The surface this nanobody covers combines helices and a loop rich in leucine, isoleucine and valine with a neighbouring set of strands, and charged side chains are scattered across both. It belongs to a DUF4468 domain-containing protein from Mucilaginibacter.

Target sequence: MMKYLYVLILLVFYNSSFAQQINGVEGLQIGKTESEVLSALKIDPSVVIDGSLKTMKFIEKNKDKVFKVIYDPLSPLVKSILDSKLDLDASLNKLYIKKCKDAVSYSIPKYEVYGTTLNNIILTFYKGSLIKILTVDSKGDNNQFLAVFESKYGEGEVNESKSVLDACGNYSLSKSNTWKTGDPDILAINVKHDYCIKEDDQPKQVIENRFVIQYSALYEAMLACAKTGETIR

Starting nanobody: QVQLQESGGGLVQAGGSLRLSCVASGRISSFTIMVWFRQAPGKERKFVAAIYDDRTSYAESVKGRFTISRDNAKNTVHLQMNSLKPEDTAVYYCHSFNLEIRPEYWGKGTQVTVSS

Here is the predicted structure of the unmutated complex.
Amino acid sequence: MMKYLYVLILLVFYNSSFAQQINGVEGLQIGKTESEVLSALKIDPSVVIDGSLKTMKFIEKNKDKVFKVIYDPLSPLVKSILDSKLDLDASLNKLYIKKCKDAVSYSIPKYEVYGTTLNNIILTFYKGSLIKILTVDSKGDNNQFLAVFESKYGEGEVNESKSVLDACGNYSLSKSNTWKTGDPDILAINVKHDYCIKEDDQPKQVIENRFVIQYSALYEAMLACAKTGETIR
Amino acid sequence: QVQLQESGGGLVQAGGSLRLSCVASGRISSFTIMVWFRQAPGKERKFVAAIYDDRTSYAESVKGRFTISRDNAKNTVHLQMNSLKPEDTAVYYCHSFNLEIRPEYWGKGTQVTVSS
């Protein structure tokens, strides 16, 4: 009796204390070098296009190519949403991100992972190591990946909220899934955001998923570097 | 992953002051906007003040009377409310919004009542 209870207690502690490990998705792992990650993606470095000198029209026409990019989290869409949610003065509306010389990002069209396709990937490297995996998906291209990821790791911690009114007079809806990764410095999260914008005075519903695995402390260090670098406008 | 808890509400006479606090259970990212909203009975939530990095913004109705500030060491955002008026009576909500990955978190709110 006592032996079996002790074994059962150990199994419970083992299962509850043995946190799942999430450091990436297959060949895309936090801490890997640029060469290791490009090799895992089967990307020849010679075919990577320098996207910092290209227009968005060019990039969109060449969406099947790999670009080296300067990541800017304050895209026109983000700025539009921010302006509609907050009564910001003009100085706060002019947010600038400067280039960090120790940082580089890649725009990757797709990666086969877990028997499905992960689309629209941005990989950020700081001081030669992968610190962030981001996808931005408003077309449902990653729905199968997210379903498989949730099957593998569960739902994580779920948070749902209604925000302030969007541009169409509706409450925007937010749902986040946050996973325990086994490393307090690594964040794994998906945010689904359902909101309305107006394009040319026409209402347009947007359902956007942002899936992230990042080393948060190093990402903050990279952002601090970016504030002191060359201005990007 | 972030929980927000407001405190510092209460009853105060017109012309008085209150200091609201919002404590976050997780680290506040540098891309996080911390926002105070308020909701009077029967009305929609309205923007009061926001802080992003070292920048602040205020609703016109509170400019010069309210000050938002951040204490990163304590994961805390404050709203110093001076020269309070009866129309400032509302439930005050702390809100976080990350510009990059867009998780939104709301506190449960704290009641502020300003008597004439």
């Amino acid at each position: 009796m006592m032996k079996y209870l002790y074994v059962l207690i150990l199994l419970v502690f083992y299962n509850s204390s043995f946190a799942q490990q999430i450091n990436g998705v297959e060949g895309l792992q936090i801490g890997k070098t640029e060469s290791e990650v490009l090799s895992a993606l089967k990307i020849d470095p010679s075919v990577v296009i320098d996207g910092s000198l290209k227009t968005m029209k060019f990039i969109e026409k060449n969406k099947d190519k790999v670009f080296k990019v300067i990541y800017d989290p304050l895209s026109p869409l983000v700025k539009s949403i921010l302006d509609s949610k907050l009564d910001l003065d003009a100085s706060l509306n002019k947010l600038y991100i400067k280039k960090c010389k120790d940082a580089v990002s890649y725009s990757i069209p797709k990666y086969e992972v877990y028997g499905t396709t992960l689309n629209n990937i941005i990989l950020t490297f700081y001081k030669g190591s992968l610190i962030k995996i981001l996808t931005v998906d408003s077309k449902g291209d990653n729905n199968q990946f997210l379903a498989v990821f949730e099957s593998k790791y569960g739902e994580g911690e779920v948070n749902e909220s209604k925000s302030v009114l969007d541009a169409c007079g509706n409450y925007s809806l937010s749902k986040s899934n946050t996973w325990k990764t086994g490393d307090p410095d690594i964040l794994a999260i998906n945010v689904k955001h359902d909101y309305c914008i107006k394009e040319d005075d026409q209402p347009k519903q947007v359902i956007e998923n942002r899936f992230v695995i990042q080393y948060s402390a190093l990402y903050e260090a990279m952002l601090a570097c970016a504030k002191t670098g060359e201005t990007i406008r | 992953q972030v929980q927000l808890q407001e405190s510092g509400g209460g009853l105060v006479q017109a012309g008085g002051s209150l200091r609201l606090s919002c404590v976050a259970s997780g680290r506040i990212s540098s891309f996080t906007i911390m926002v105070w909203f308020r909701q009077a009975p029967g009305k929609e939530r309205k923007f009061v003040a926001a802080i992003y990095d070292d920048r602040t913004s205020y609703a016109e109705s509170v400019k010069g009377r309210f000050t938002i500030s951040r204490d990163n060491a304590k994961n805390t955002v404050h709203l110093q409310m001076n020269s309070l008026k009866p129309e400032d009576t509302a439930v005050y909500y702390c809100h976080s919004f990350n510009l990059e990955i867009r998780p939104e978190y709301w506190g449960k709110g704290t009641q502020v009542t300003v008597s004439s």

Residues are numbered sequentially along each chain, not by an antibody scheme. Every structure and binding outcome here comes from computation, and none from experiment. Mutations are always in the nanobody, and each design is compared with the parent sequence, the best one up to that point.

The first design is Asp53→Glu + Arg55→Gly in CDR2 with Arg102→Tyr + Pro103→Phe in CDR3. The starting nanobody cannot be placed reliably on the target, so the old residues have no known contacts. Predicted affinity is lower. The variant's placement is also uncertain, leaving no structural explanation.

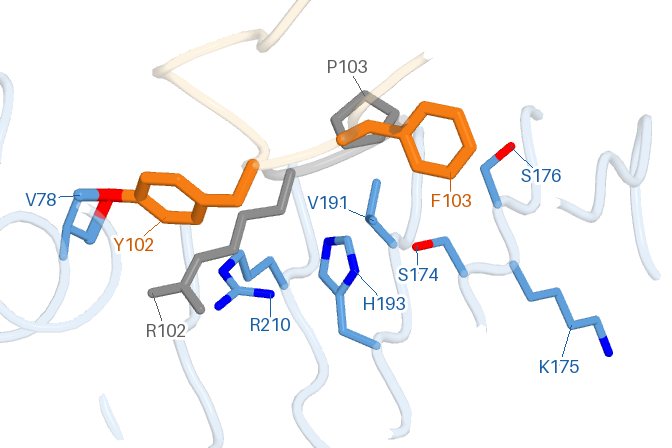
Arg102→Tyr and Pro103→Phe near target Val191, His193 and Arg210, with old side chains in gray, new ones in orange and target residues in blue. Each close-up shows one of several predicted models, with close polar atoms joined by dashes; a bond that most other predictions lack is treated as absent in the text.

Phe31→Tyr adds a hydroxyl in CDR1, again with no dependable contacts to start from. Computed binding is essentially unchanged, and the parent stays. Tyr31 does settle against target Pro73 and Leu223, which suggests a hydrophobic site.

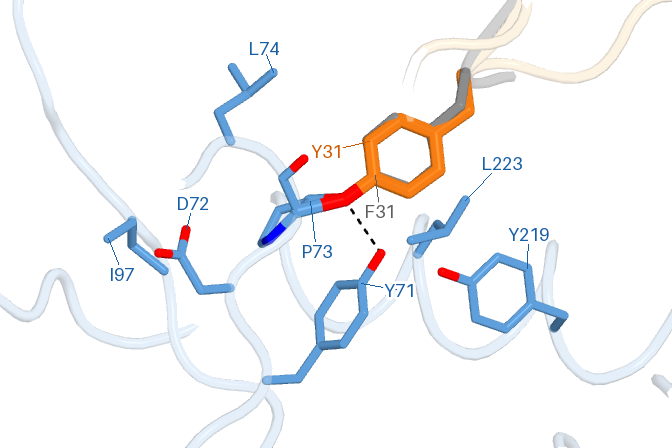
Phe31→Tyr with target Pro73, Tyr219 and Leu223.

Tyr105→Arg puts a positive charge in place of a CDR3 ring whose partners are likewise undefined. The design probably comes out behind in the prediction. With no trustworthy pose, the cause is unknown.

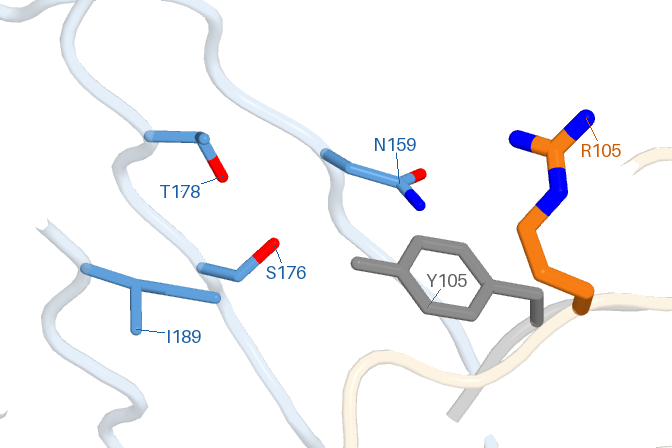
Tyr105→Arg with target Asn159, Ser176 and Ile189.

Phe31→Leu exchanges the still unplaced CDR1 ring for a branched aliphatic side chain. The modelled interaction gets far stronger, and this becomes the parent sequence. Leu31 rests on target Pro73 and Leu223, just as tyrosine does, so the partners alone don't explain the gap. The smaller leucine may fit the site better than either ring.

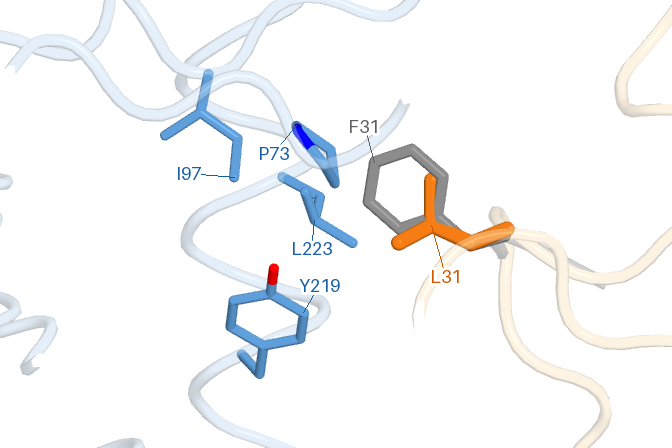
Phe31→Leu with target Pro73, Tyr219 and Leu223.

Next is Leu31→Glu + Asp53→Glu + Arg55→Ala + Glu100→Asp. Leu31 has the contacts just described, Asp53 pairs with target Lys227, and Arg55 grazes target Ser91 and Leu92. Glu100, in CDR3, forms a salt bridge with target Lys132 and hydrogen bonds to target Tyr71 and Tyr219. Computed binding goes down. Glu53 and Asp100 keep those polar links and Ala55 meets target Lys94, but Glu31 loses Pro73 and Asp100 no longer packs against Tyr219. A charge at the hydrophobic 31 site is one plausible cost.

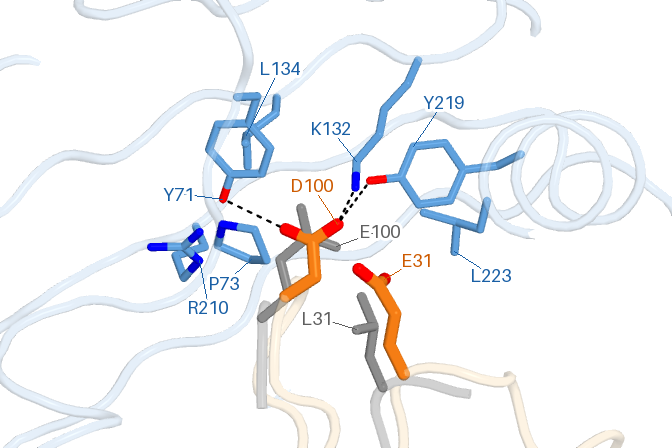
Glu100→Asp and Leu31→Glu with target Pro73, Lys132, Tyr219 and Leu223.

Pro103→Val alters a CDR3 residue lying on the target's strand residues Ile189 and Val191. It is predicted to be advantageous and is carried forward. Valine keeps both partners, while the nanobody's Arg102 gains a backbone hydrogen bond to target His193. Removing proline's constraint may let the loop settle against the strands.

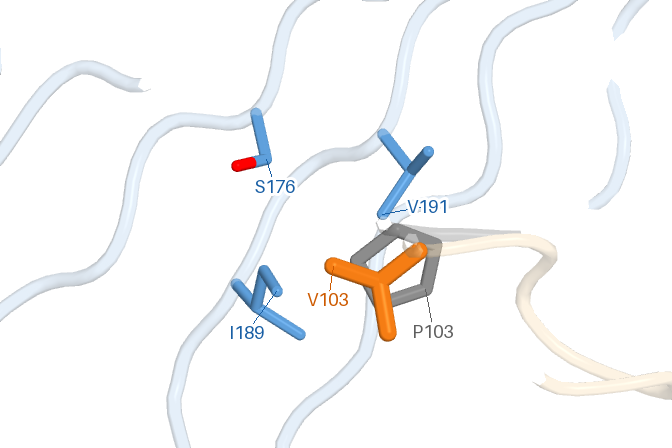
Pro103→Val with target Ser176, Ile189 and Val191.

Asp54→Asn neutralizes a CDR2 residue with no lasting target contact. Predicted affinity hardly moves, and the parent is kept. Asn54 finds no partner either, so this charge seems unimportant.

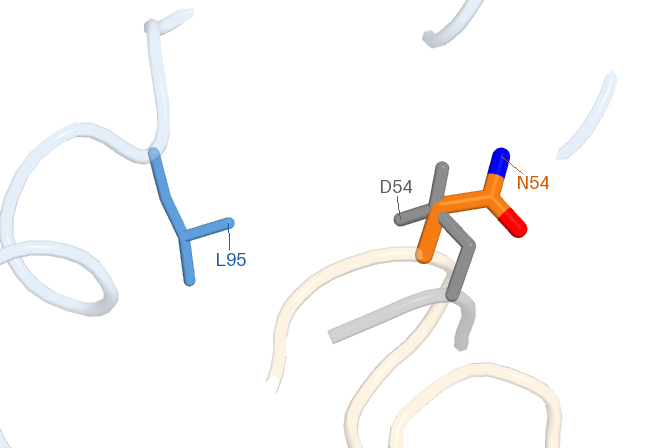
Asp54→Asn with target Leu95.

Ser29→His + Ser57→Trp + Ile101→Tyr + Arg102→Tyr brings in rings across the CDRs. Ser29 hydrogen bonds to target Glu220 and Ser57 to the backbone of target Lys85. Ile101 touches target Val212, and Arg102 pairs with target Glu208 while lying close to the like-charged target Arg210. The modelled interaction gets weaker. Trp57 reaches target Leu88, Leu92 and Leu95, and both tyrosines add packing, but the serines' hydrogen bonds and the salt bridge are gone. The extra bulk apparently doesn't repay those losses.

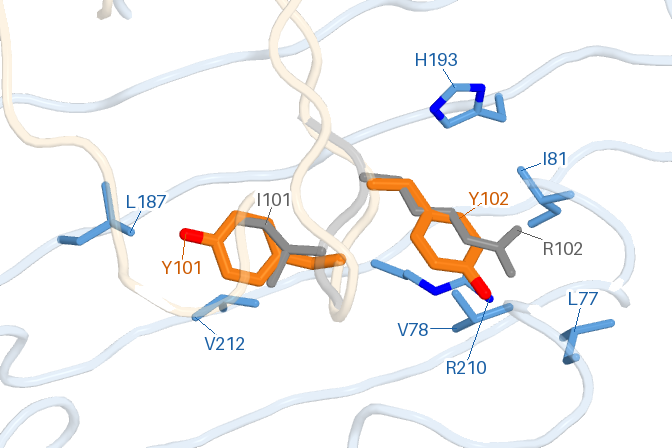
Arg102→Tyr and Ile101→Tyr with target Val78, Ile81, Arg210 and Val212.

Arg102→Gln alone changes that same residue between target Glu208 and Arg210. It is predicted to be tolerated, without a gain, so arginine stays. Gln102 keeps the backbone bond to target His193 and hydrogen bonds to Arg210. That bond and the relief of repulsion may offset the lost salt bridge.

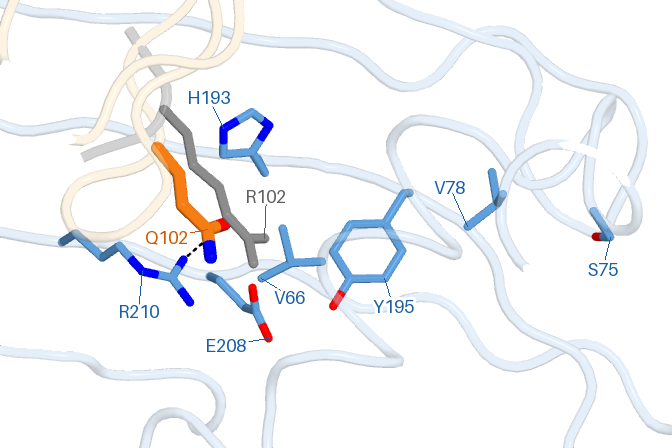
Arg102→Gln with target His193, Glu208 and Arg210.

In Arg27→Ser + Asp54→Asn + Glu100→Trp + Ile101→Val, the outgoing Arg27 pairs with target Asp185 and Glu100 with target Lys132. Asp54 is free, and Ile101 sits on target Val212. Predicted affinity is far lower. Val101 still packs, but Ser27 loses touch with the target. Trp100 lies against target Lys132, Leu134 and Tyr219 without the salt bridge or the bonds to the tyrosines. The missing charge pairs are the likeliest cause.

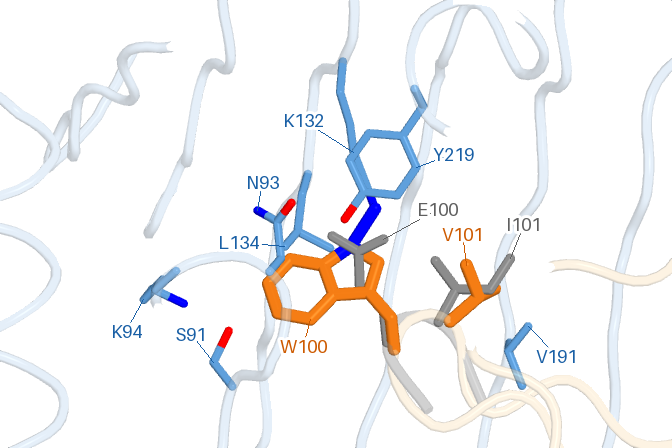
Glu100→Trp and Ile101→Val with target Lys132, Leu134 and Tyr219.

Ser29→Asn + Leu31→Glu + Phe97→Tyr + Ile101→Leu changes residues that, respectively, bond to target Glu220, cover target Pro73 and Leu223, brush target His193 and touch target Val212. This design comes out far behind in the prediction. Asn29 keeps its bond, and Tyr97 and Leu101 find hydrophobic partners. However, Glu31 again loses Pro73, and the nanobody's Ser30 lets go of Glu220. An acid at 31 may unseat CDR1, though it is never tested alone.

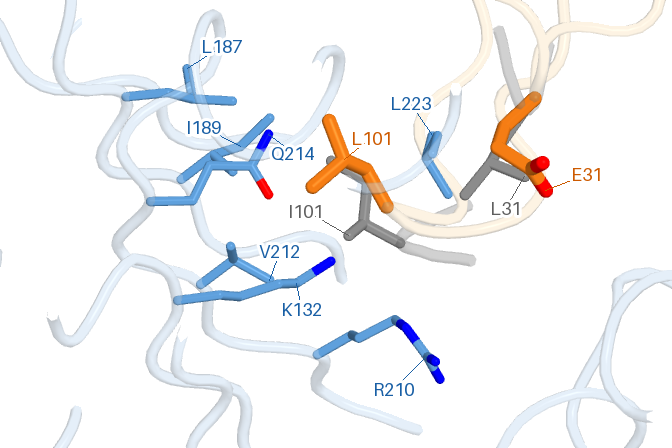
Ile101→Leu and Leu31→Glu with target Leu187, Val212 and Leu223.

Then comes Tyr52→Trp + Arg55→Tyr + Leu99→Tyr + Val103→Tyr. On the target, Tyr52 touches Leu86, Arg55 skims Leu95, Leu99 covers Leu74, Val78 and Leu82, and Val103 covers Ile189 and Val191. Computed binding goes down. Trp52 moves to target Leu88 and the tyrosines keep the old partners, so the contacts offer no clear reason. The rings may simply fit less comfortably.

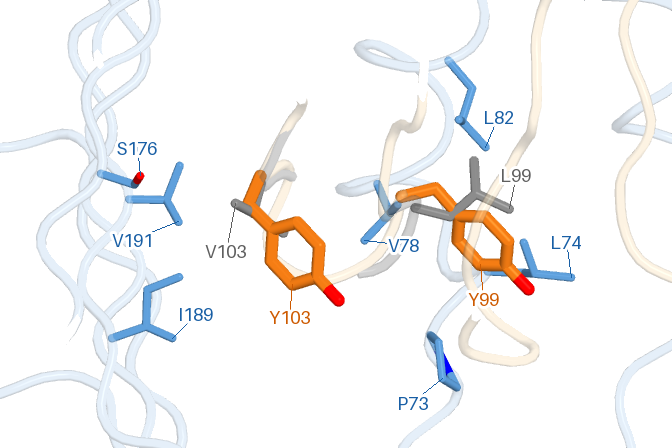
Leu99→Tyr and Val103→Tyr with target Leu74, Val78, Ile189 and Val191.

Ser30→Asp + Ile33→Asn + Glu100→Arg + Tyr105→Asp replaces the partners of target Glu220, Leu82 and Leu86, Lys132, and Asn159, in that order. The combination is predicted to be severely damaging, and no reliable pose remains. In the parent's geometry, Asp30 would face a glutamate and Arg100 a lysine, so repulsion is a reasonable guess.

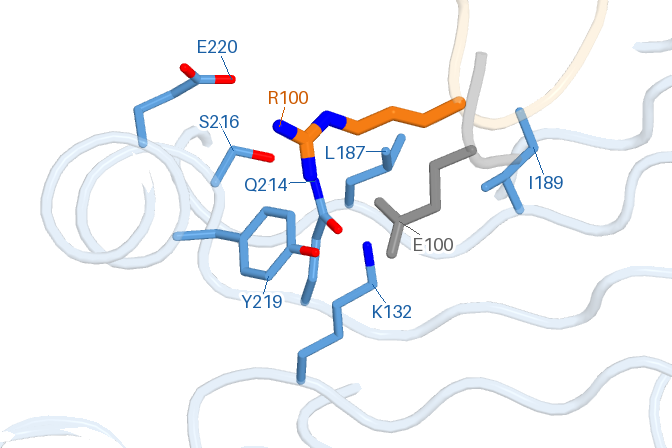
Glu100→Arg overlaid on the parent's pose, with target Lys132, Tyr219 and Glu220.

With Arg27→Leu + Arg102→Phe + Val103→Tyr + Glu104→Tyr, the arginines being replaced pair with target Asp185 and Glu208. Val103 lies on target Ile189 and Val191, and Glu104 hydrogen bonds to target Ser163 and Ser174. The modelled interaction gets weaker. Phe102 and Tyr104 make broad contacts, but the salt bridges vanish and Tyr103 only skims valine's site. Since glutamine is tolerated at 102, that lost charge is unlikely to be the whole explanation.

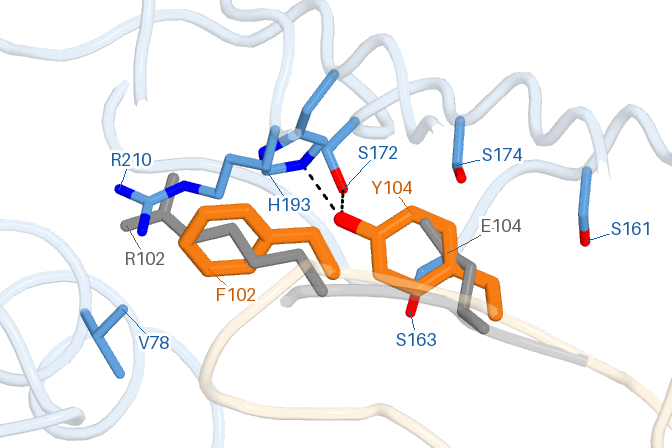
Glu104→Tyr and Arg102→Phe with target Ser163, Ser174, His193 and Arg210.

Ile33→Val + Asp53→Glu + Arg55→Ala + His95→Ile starts from Ile33 on target Leu82 and Leu86, Asp53 paired with target Lys227, Arg55 skimming target Leu95, and His95 without a steady partner. Predicted affinity is higher, making this the parent sequence. The pose shifts: Glu53 reaches both target Lys94 and Lys227, Ala55 meets target Asp87, and Val33 and Ile95 touch only lightly. The nanobody's Leu31 trades target Pro73 for Leu95, while its Val35 and Phe37 gain target Ile81 and Leu77. Glutamate's reach and the repacking may both help, but no mutation can take sole credit. Glu53 and Ala55 also appear together in an earlier design that loses ground.

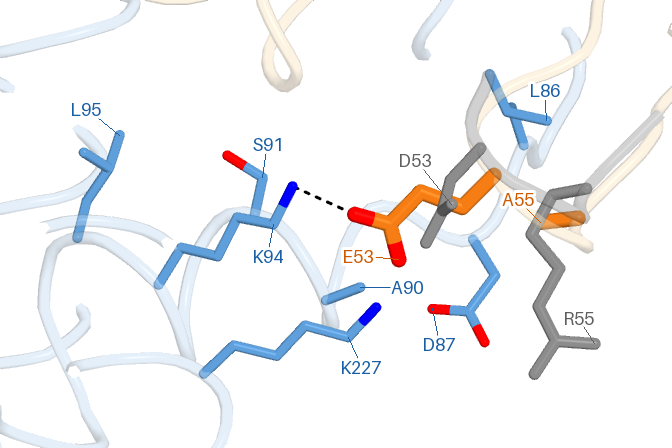
Arg55→Ala and Asp53→Glu with target Asp87, Lys94 and Lys227.

Tyr52→Phe removes the hydroxyl from a ring now resting on target Leu86, Leu88 and Ser91. Computed binding stays about level, and tyrosine is retained. Phe52 swaps Leu86 for target Leu92, and the nanobody's Glu53 loses target Lys94. The hydroxyl appears dispensable.

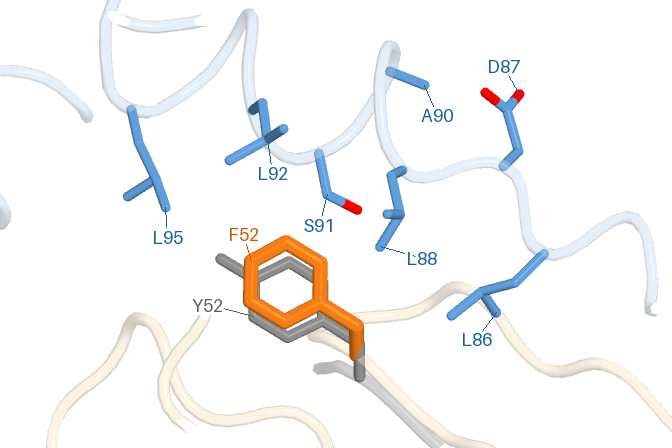
Tyr52→Phe with target Leu86, Leu88, Ser91 and Leu92.

The best design overall carries Phe31→Leu + Ile33→Val + Asp53→Glu + Arg55→Ala + His95→Ile + Pro103→Val. It comes out far ahead of the start in the prediction, with a confidently modelled interface.

Final nanobody: QVQLQESGGGLVQAGGSLRLSCVASGRISSLTVMVWFRQAPGKERKFVAAIYEDATSYAESVKGRFTISRDNAKNTVHLQMNSLKPEDTAVYYCISFNLEIRVEYWGKGTQVTVSS

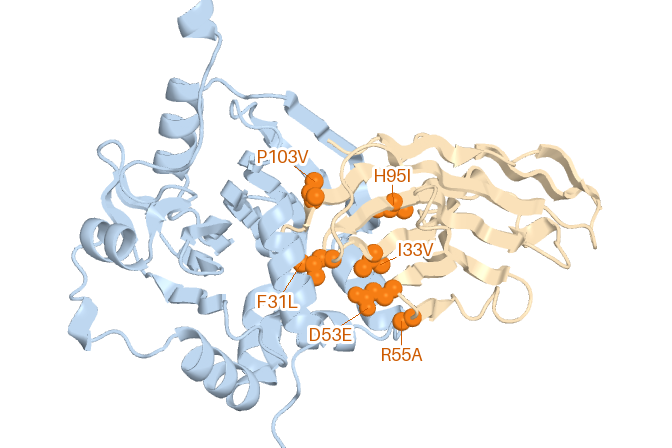
The whole final complex, with the target in pale blue, the nanobody in pale orange and side chains that differ from the start as orange spheres.

Against this target, the predictions favor compact hydrophobic side chains at the nanobody's positions 31 and 103: leucine on target Leu223 and Leu95, and valine on target Ile189 and Val191. These have the best support, since each is tested alone. Further packing comes from nanobody Ile101 on target Val212, a ring at 52 on target Leu88, and Phe97 and framework Phe37 on the target helix around Leu77.

The favored designs also keep matched polar partners: nanobody Glu100 for target Lys132 and Tyr219, Glu53 for target Lys94 and Lys227, Arg27 for target Asp185, and serines at 29 and 30 for target Glu220. Position 54 accepts asparagine, and 102 accepts glutamine. The predictions argue against acids at 30 or 31, tryptophan or arginine at 100, and adding several large rings at once, although that evidence comes from combined mutations.